Biochemist: The target is Rho termination factor-like N-terminal domain-containing protein.

Target sequence: MRKYEKMNQVYTVQEGSLLEAQLIADGFEEVIEDGQIAEILATYSLSEMTLAELKALAKEKGIEGYSTKSKDELLEVLNGQI

Starting minibinder: SNKLVKYFWRKMKSGKDLEDFIYEQILSQLSPEDRKKVLDKFGGDIKKIIEEFEKAKSKKDKEKVIKKFVNLLLSILFFLLKMGIDVLIILNN

Computed backbone of the complex, before any changes:
């Protein structure tokens, strides 16, 4: 579930739903809640790494095939392990 | 705009709030050795940003400082990741 707000209206909707897409199109913005901040900070800090740095981290974590993965693929694999 | 900036803008009302977040959520969770490494590299930037937030008088200027604070947080977490520290575990404890 994700929470969206615009002015004085607040909606909580299922991730990836049609309603979520409609809220985004209508100018609603996602609200981060306290339970989400750790995961979001961790994800964003990973995105600042270079491809070479992500490969080095993946190697350290034992990810197979790290040397041939793109940045986006490495970010996806590592997102759950840091 | 950036949802992280909005989150911290809503939560951070004083320089003490910025300081408390870094110390309680990050520094207190580190070994003394790792904490020293973070403070050696980022301690000056942390002090500076707390002072900038306290000195900023307009809402616009305070928001600019929150954006800098978010970037500083990400830089600290990036530094910890490069040291092999599990950032998600740190932030959840």

Structural biologist: All structures and binding effects here are computed rather than measured.

Biochemist: The binder's Leu74 packs against the target's Tyr44, and its Asp86 grazes Gln81 and Ile82. How does leucine 74 to lysine, with aspartate 86 to tyrosine, change affinity?

Structural biologist: It probably lowers it sharply. No reliable complex emerges, so the cause is unclear.

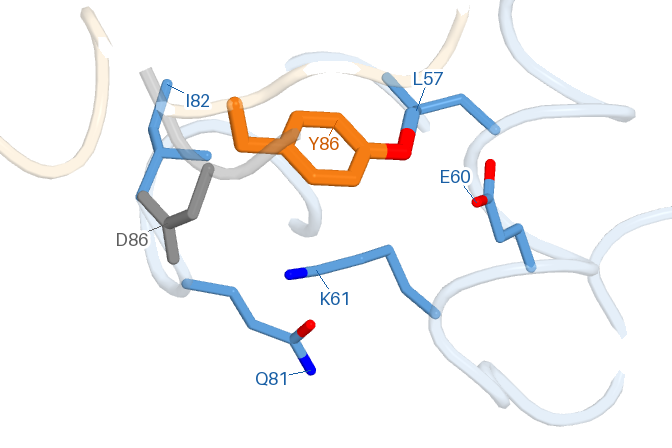
Aspartate 86 to tyrosine near Gln81 and Ile82, with the old side chain gray, the new orange and target residues blue. Dashes in these pictures mark polar contacts in a single prediction; the discussion ignores those that don't recur across predictions.

Biochemist: Our Tyr7 lies against the target's Ile32 and Ile37 and hydrogen-bonds to Asp34. What's the verdict on tyrosine 7 to asparagine, with leucine 74, beside its Tyr44, to phenylalanine?

Structural biologist: Unfavourable, with much weaker predicted binding and no trustworthy pose. Asparagine may be too small and polar to cover those isoleucines.

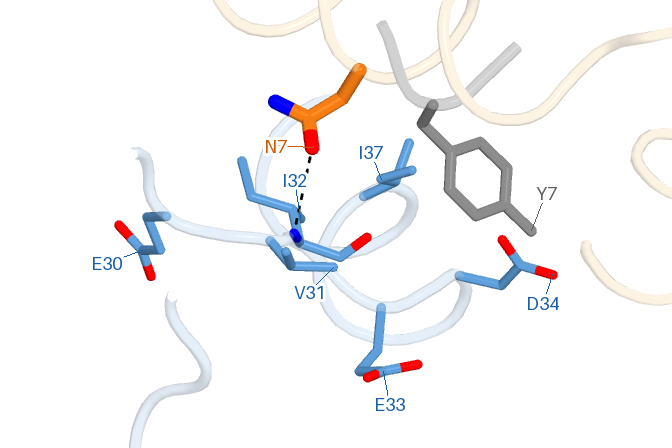
Tyrosine 7 to asparagine, with target Ile32, Asp34 and Ile37.

Biochemist: Our Phe78 touches the target's Glu48 and Met49, and Leu91 its Ala38 and Leu41. How does binding shift with phenylalanine 78 to tryptophan and leucine 91 to glutamate?

Structural biologist: Far downward, in a prediction that leaves the placement uncertain. Glutamate plausibly suits neither that nonpolar patch nor this acidic target.

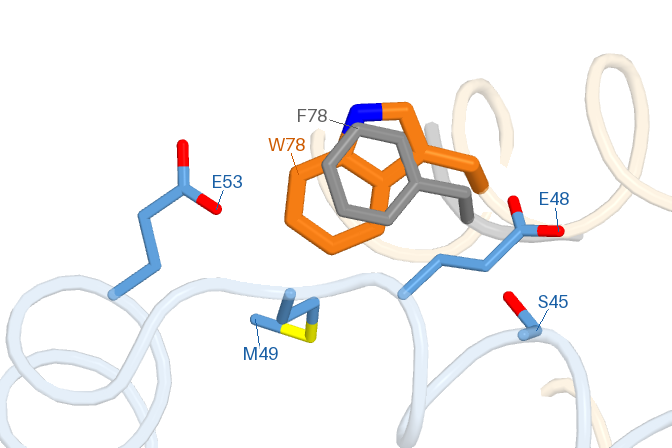
Phenylalanine 78 to tryptophan, with target Glu48 and Met49.

Biochemist: Our Lys6 and Arg10 form salt bridges with the target's Glu29 and Glu5, respectively. With lysine 6 to asparagine and arginine 10 to lysine, do we lose affinity?

Structural biologist: No, predicted affinity is about the same. Asn6 hydrogen-bonds to Glu29 and Lys10 keeps the bridge, which may explain the tolerance. We stay with the starting design.

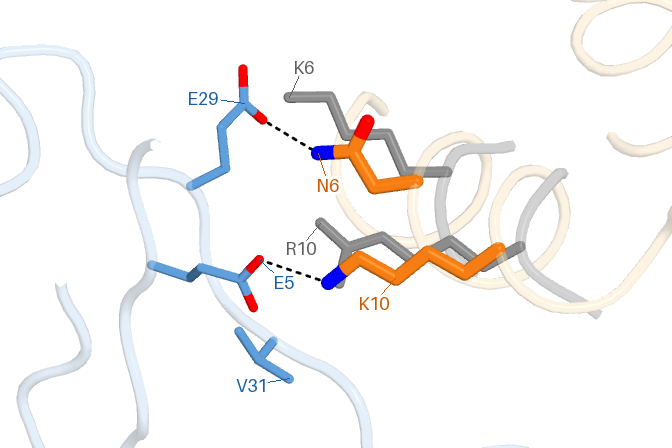
Lysine 6 to asparagine and arginine 10 to lysine, with target Glu5 and Glu29.

Biochemist: Our Leu88 meets the target's Ala38, Glu39, Ala42 and Ile82; Leu74 meets Tyr44, and Phe78 meets Glu48 and Met49. If I introduce leucine 74 to serine, phenylalanine 78 to lysine and leucine 88 to methionine, does binding go down?

Structural biologist: No, it's predicted to rise greatly, and all three enter the working design. Ser74 and Lys78 keep the old partners and add the target's Ser45. Met88 loses Ala42 but retains a backbone hydrogen bond to Ile82. Our Asn71 now hydrogen-bonds to Tyr44, and Leu73 reaches Leu41. A small serine may let the helix settle differently while lysine complements the acidic surface, though no substitution is isolated.

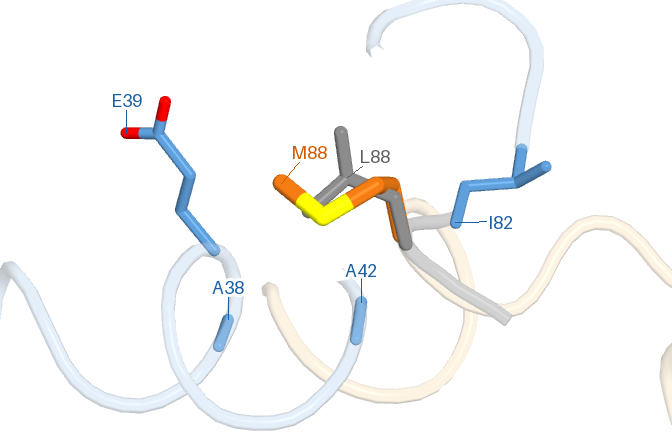
Leucine 88 to methionine, with target Ala38, Glu39, Ala42 and Ile82.

Biochemist: Our Tyr7 contacts the target's Ile32, Asp34 and Ile37, while Arg10 pairs with Glu5. Does tyrosine 7 to glutamate, with arginine 10 to tyrosine, improve binding?

Structural biologist: No, modelled binding is far worse, without a dependable pose. Glutamate could repel Asp34, and tyrosine cannot form a salt bridge.

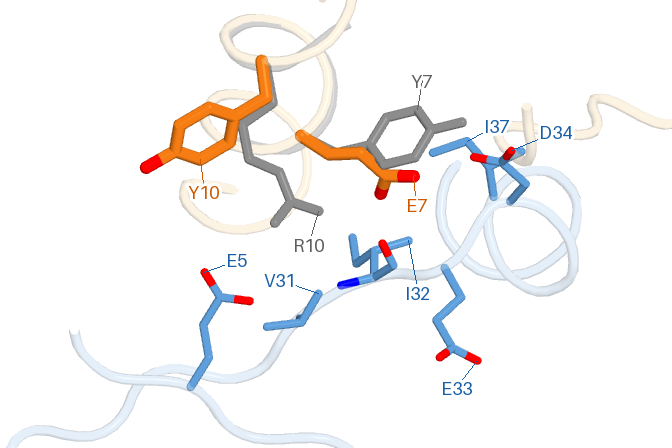
Tyrosine 7 to glutamate and arginine 10 to tyrosine, overlaid on the earlier pose near target Glu5 and Asp34.

Biochemist: Our Lys3 bridges to the target's Glu30 and touches Ile32; Leu4 nestles among Ile32, Ile40, Leu41 and Tyr44. How do lysine 3 to valine and leucine 4 to methionine change affinity?

Structural biologist: They probably lower it. Val3 loses Glu30 and Met4 loses Ile32, suggesting a cost in charge pairing, packing or both.

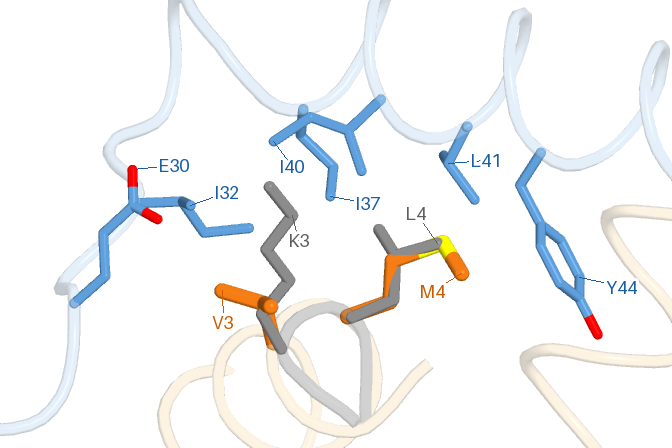
Lysine 3 to valine and leucine 4 to methionine, with target Glu30, Ile32 and Tyr44.

Biochemist: Our Lys3 pairs with the target's Glu30, Lys11 with Asp34, and Lys78 rests on Ser45, Glu48 and Met49. What's the verdict on lysine 3 to tryptophan, lysine 11 to histidine and lysine 78 to leucine?

Structural biologist: Very unfavourable in the prediction, with no convincing arrangement. Stripping positive charge likely weakens attraction to this acidic surface.

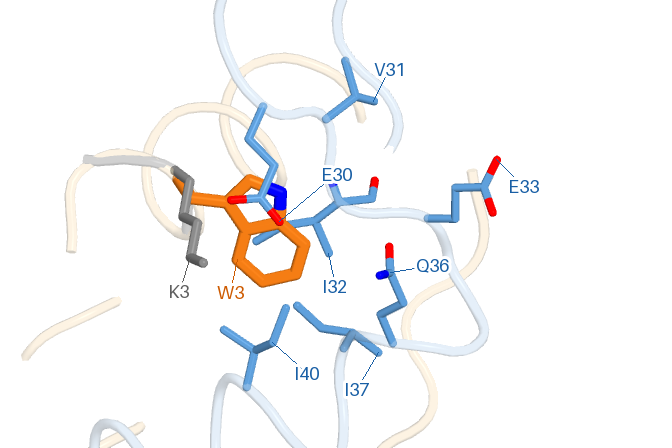
Lysine 3 to tryptophan, overlaid on the earlier pose near target Glu30 and Ile32.

Biochemist: Our Leu4 sits in the target's Ile32–Tyr44 patch, Lys6 pairs with Glu29, and Ser74 touches Tyr44 and Ser45. How does binding shift with leucine 4 to phenylalanine, lysine 6 to arginine and serine 74 to lysine?

Structural biologist: It's predicted to shift steeply downward. Phe4 keeps its partners, Arg6 adds a hydrogen bond to Glu30's backbone, and Lys74 bridges to Glu48. However, our Asn71 loses its bond to Tyr44, and positions 74, 77 and 78 leave Ser45. Extra bulk may unseat that helix.

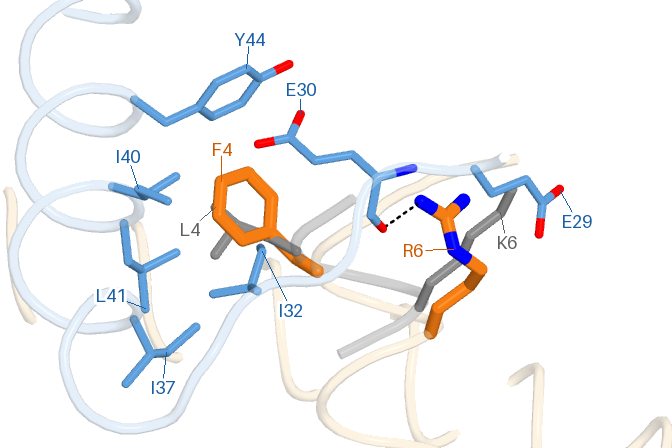
Leucine 4 to phenylalanine and lysine 6 to arginine, with target Glu29, Glu30 and Tyr44.

Biochemist: Our Lys6 pairs with the target's Glu29, and Phe21 brushes Leu41. With lysine 6 to arginine and phenylalanine 21 to tyrosine, do we lose affinity?

Structural biologist: No, we're predicted to gain it, and both join the working design. Arg6 keeps the bridge, packs against Glu29 and hydrogen-bonds to Glu30's backbone, while Tyr21 only skims Ile37 and Leu41. Arginine's broad, donor-rich tip may help, though tyrosine could contribute.

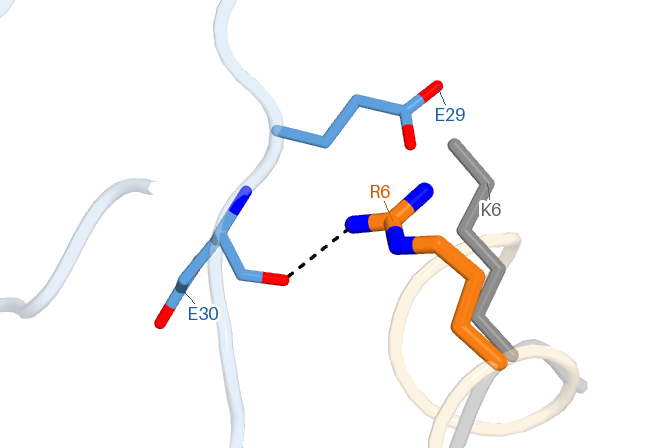
Lysine 6 to arginine, with target Glu29 and Glu30.

Biochemist: Our Phe8 touches the target's Ile37, and Leu77 its Leu41 and Ser45. If I introduce phenylalanine 8 to methionine and leucine 77 to asparagine, does binding go down?

Structural biologist: Yes, modelled binding drops. Met8 keeps Ile37, and Asn77 hydrogen-bonds to Ser45 but abandons Leu41. That bond may not repay the lost hydrophobic packing.

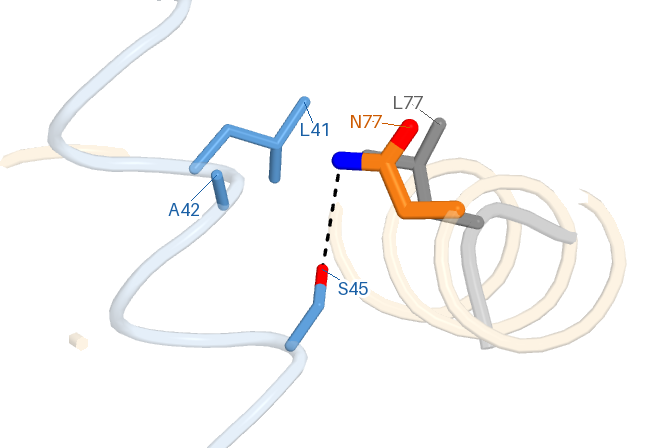
Leucine 77 to asparagine, with target Leu41, Ala42 and Ser45.

Biochemist: Our Val87 packs and makes a backbone hydrogen bond with the target's Ile82; Leu77 covers Leu41 and Ser45. Do leucine 77 to lysine and valine 87 to alanine improve binding?

Structural biologist: No, predicted binding worsens. Both new residues hardly reach the target, and our positions 87 and 88 lose their backbone bonds to Ile82. Reduced nonpolar packing probably loosens this end.

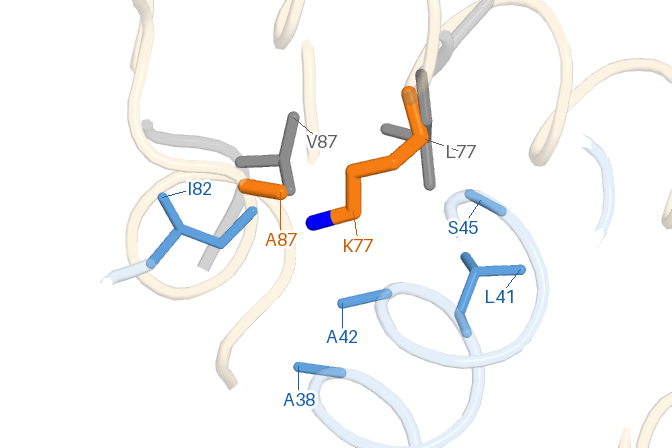
Leucine 77 to lysine and valine 87 to alanine, with target Leu41, Ser45 and Ile82.

Biochemist: Our Lys78 lies along the target's Ser45, Glu48 and Met49, and Val87 holds Ile82. How do lysine 78 to phenylalanine and valine 87 to isoleucine change affinity?

Structural biologist: They probably lower it. Phe78 touches Ser45, Met49 and Glu53 but leaves Glu48; Ile87 trades Ile82 for Ala42. The lost charge or backbone bond could be responsible.

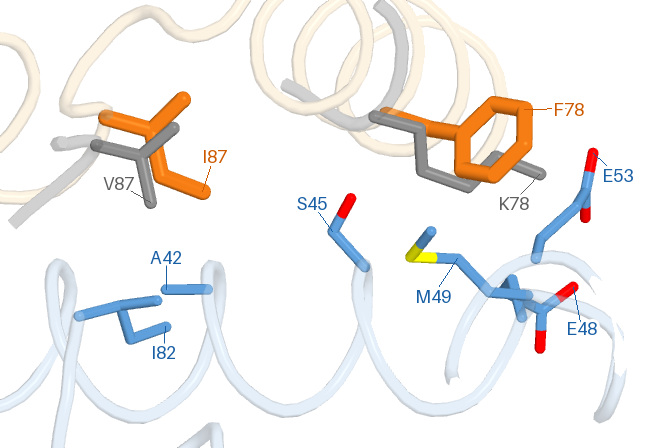
Lysine 78 to phenylalanine and valine 87 to isoleucine, with target Ala42, Glu48 and Ile82.

Biochemist: Our Arg6 engages the target's Glu29 and Glu30, and Val87 its Ile82. What's the verdict on arginine 6 to lysine and valine 87 to phenylalanine?

Structural biologist: Unfavourable, with much weaker computed binding. Lys6 keeps Glu29 and Phe87 packs against Ala42 and Ile82, but both positions lose their hydrogen bonds to the target's backbone. Valine's size may best allow that close approach to Ile82.

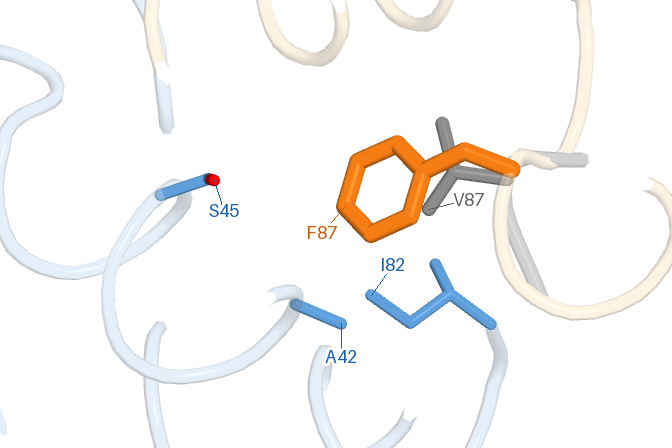
Valine 87 to phenylalanine, with target Ala42, Ser45 and Ile82.

Biochemist: Our Leu4 fills the target's Ile32–Tyr44 patch, Tyr7 hydrogen-bonds to Asp34, and Asn71 to Tyr44. How does binding shift with leucine 4 to tryptophan, tyrosine 7 to phenylalanine and asparagine 71 to lysine?

Structural biologist: Sharply downward, by prediction. Trp4 loses Ile32 and Leu41, perhaps through poor fit. Phe7 still packs but lacks the hydroxyl for bonding to Asp34, and Lys71 scarcely meets Tyr44.

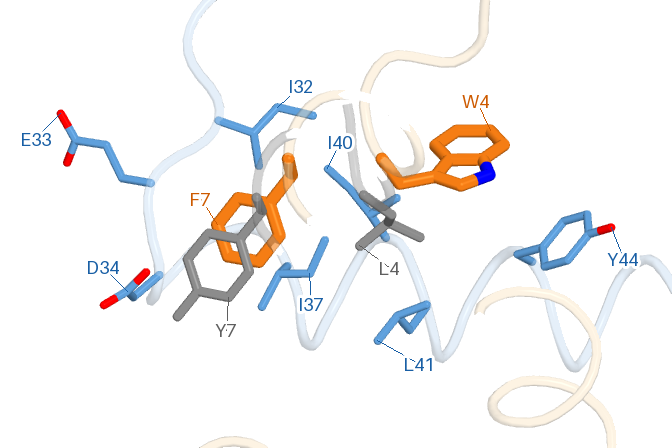
Leucine 4 to tryptophan and tyrosine 7 to phenylalanine, with target Ile32, Asp34 and Leu41.

Biochemist: Our Leu81 packs against the target's Ile82, which Asp86 just grazes. With leucine 81 to methionine and aspartate 86 to serine, do we lose affinity?

Structural biologist: No, predicted affinity rises, and the working design takes both. Met81 extends to Ala42, Leu46 and Met49 while keeping Ile82, and Ser86 hydrogen-bonds to Ile82's backbone. Flexible nonpolar packing and that bond apparently outweigh losses elsewhere, including our Asn71's bond to Tyr44.

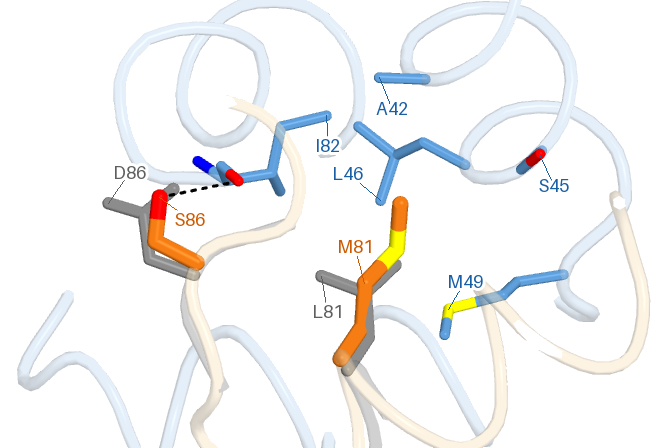
Leucine 81 to methionine and aspartate 86 to serine, with target Leu46, Met49 and Ile82.

Biochemist: Our Tyr7 bonds to the target's Asp34, Ser74 touches Tyr44 and Ser45, and Met81 fills the pocket by Leu46. If I introduce tyrosine 7 to valine, serine 74 to asparagine and methionine 81 to tyrosine, does binding go down?

Structural biologist: Yes, it's expected to drop heavily. Val7 loses Asp34, and Asn74 bonds to Ser45 but leaves Tyr44. Tyr81 reaches Leu57 and bonds to Ala42's backbone, yet both it and our Ser86 lose their hold on Ile82. The new contacts seemingly cannot replace the old.

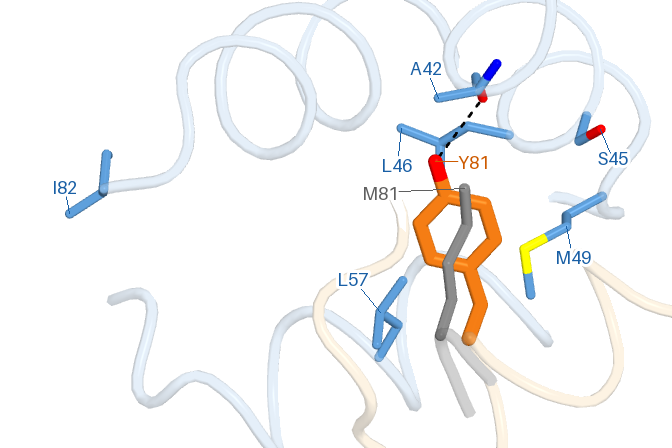
Methionine 81 to tyrosine, with target Ala42, Leu46, Leu57 and Ile82.

Biochemist: Our Leu77 touches the target's Leu41 and Ser45, and Leu91 its Ala38. Do leucine 77 to tyrosine and leucine 91 to valine improve binding?

Structural biologist: No, modelled binding weakens. Tyr77 swaps Ser45 for Ala42, the shorter Val91 hardly reaches Ala38, and our Ser86 loses its bond to Ile82. Leucine's shape may fit both sites better.

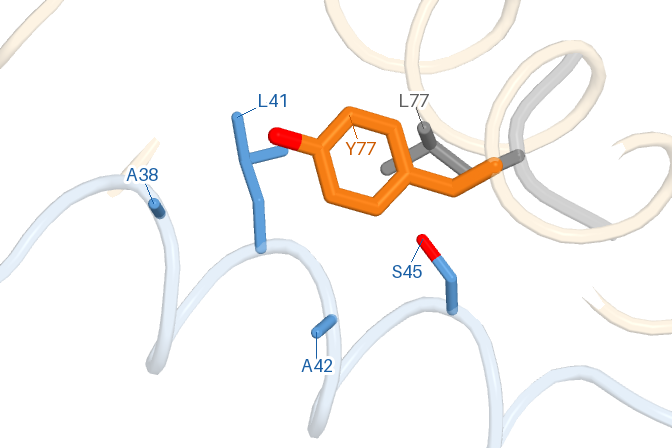
Leucine 77 to tyrosine, with target Leu41, Ala42 and Ser45.

Biochemist: Which design comes out best?

Structural biologist: The one carrying Arg6, Tyr21, Ser74, Lys78, Met81, Ser86 and Met88. Its interface is confidently modelled, with far better predicted binding than the start.

Final sequence: SNKLVRYFWRKMKSGKDLEDYIYEQILSQLSPEDRKKVLDKFGGDIKKIIEEFEKAKSKKDKEKVIKKFVNLLSSILKFLMKMGISVMIILNN

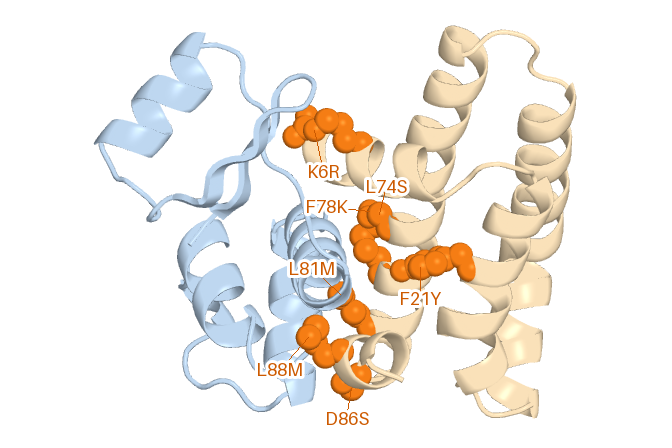
The final complex, target pale blue and binder pale orange, with side chains that differ from the start as orange spheres.

Biochemist: What does this target want from a binder?

Structural biologist: The predictions favor a nonpolar core bordered by positive charge, though substitutions always came in groups, so individual preferences are inferred. The binder's Leu4, Tyr7, Phe8 and Leu77 cover the target's Ile32, Ile37, Leu41 and Tyr44, with Tyr7 also bonding to Asp34. Met81 fills the pocket by Leu46 and Met49, and Leu91 covers Ala38. Around them, our Lys3, Arg6, Arg10, Lys11, Lys78 and Lys82 face acidic target residues, while Ser86, Val87 and Met88 hydrogen-bond to the backbone of the target's Ile82.

The predictions also favor keeping binder position 74 small. They argue against removing several positive charges, placing acids or other polar groups on the nonpolar core, replacing Tyr7 or Val87, and putting aromatic rings at positions 4, 77, 78 or 81.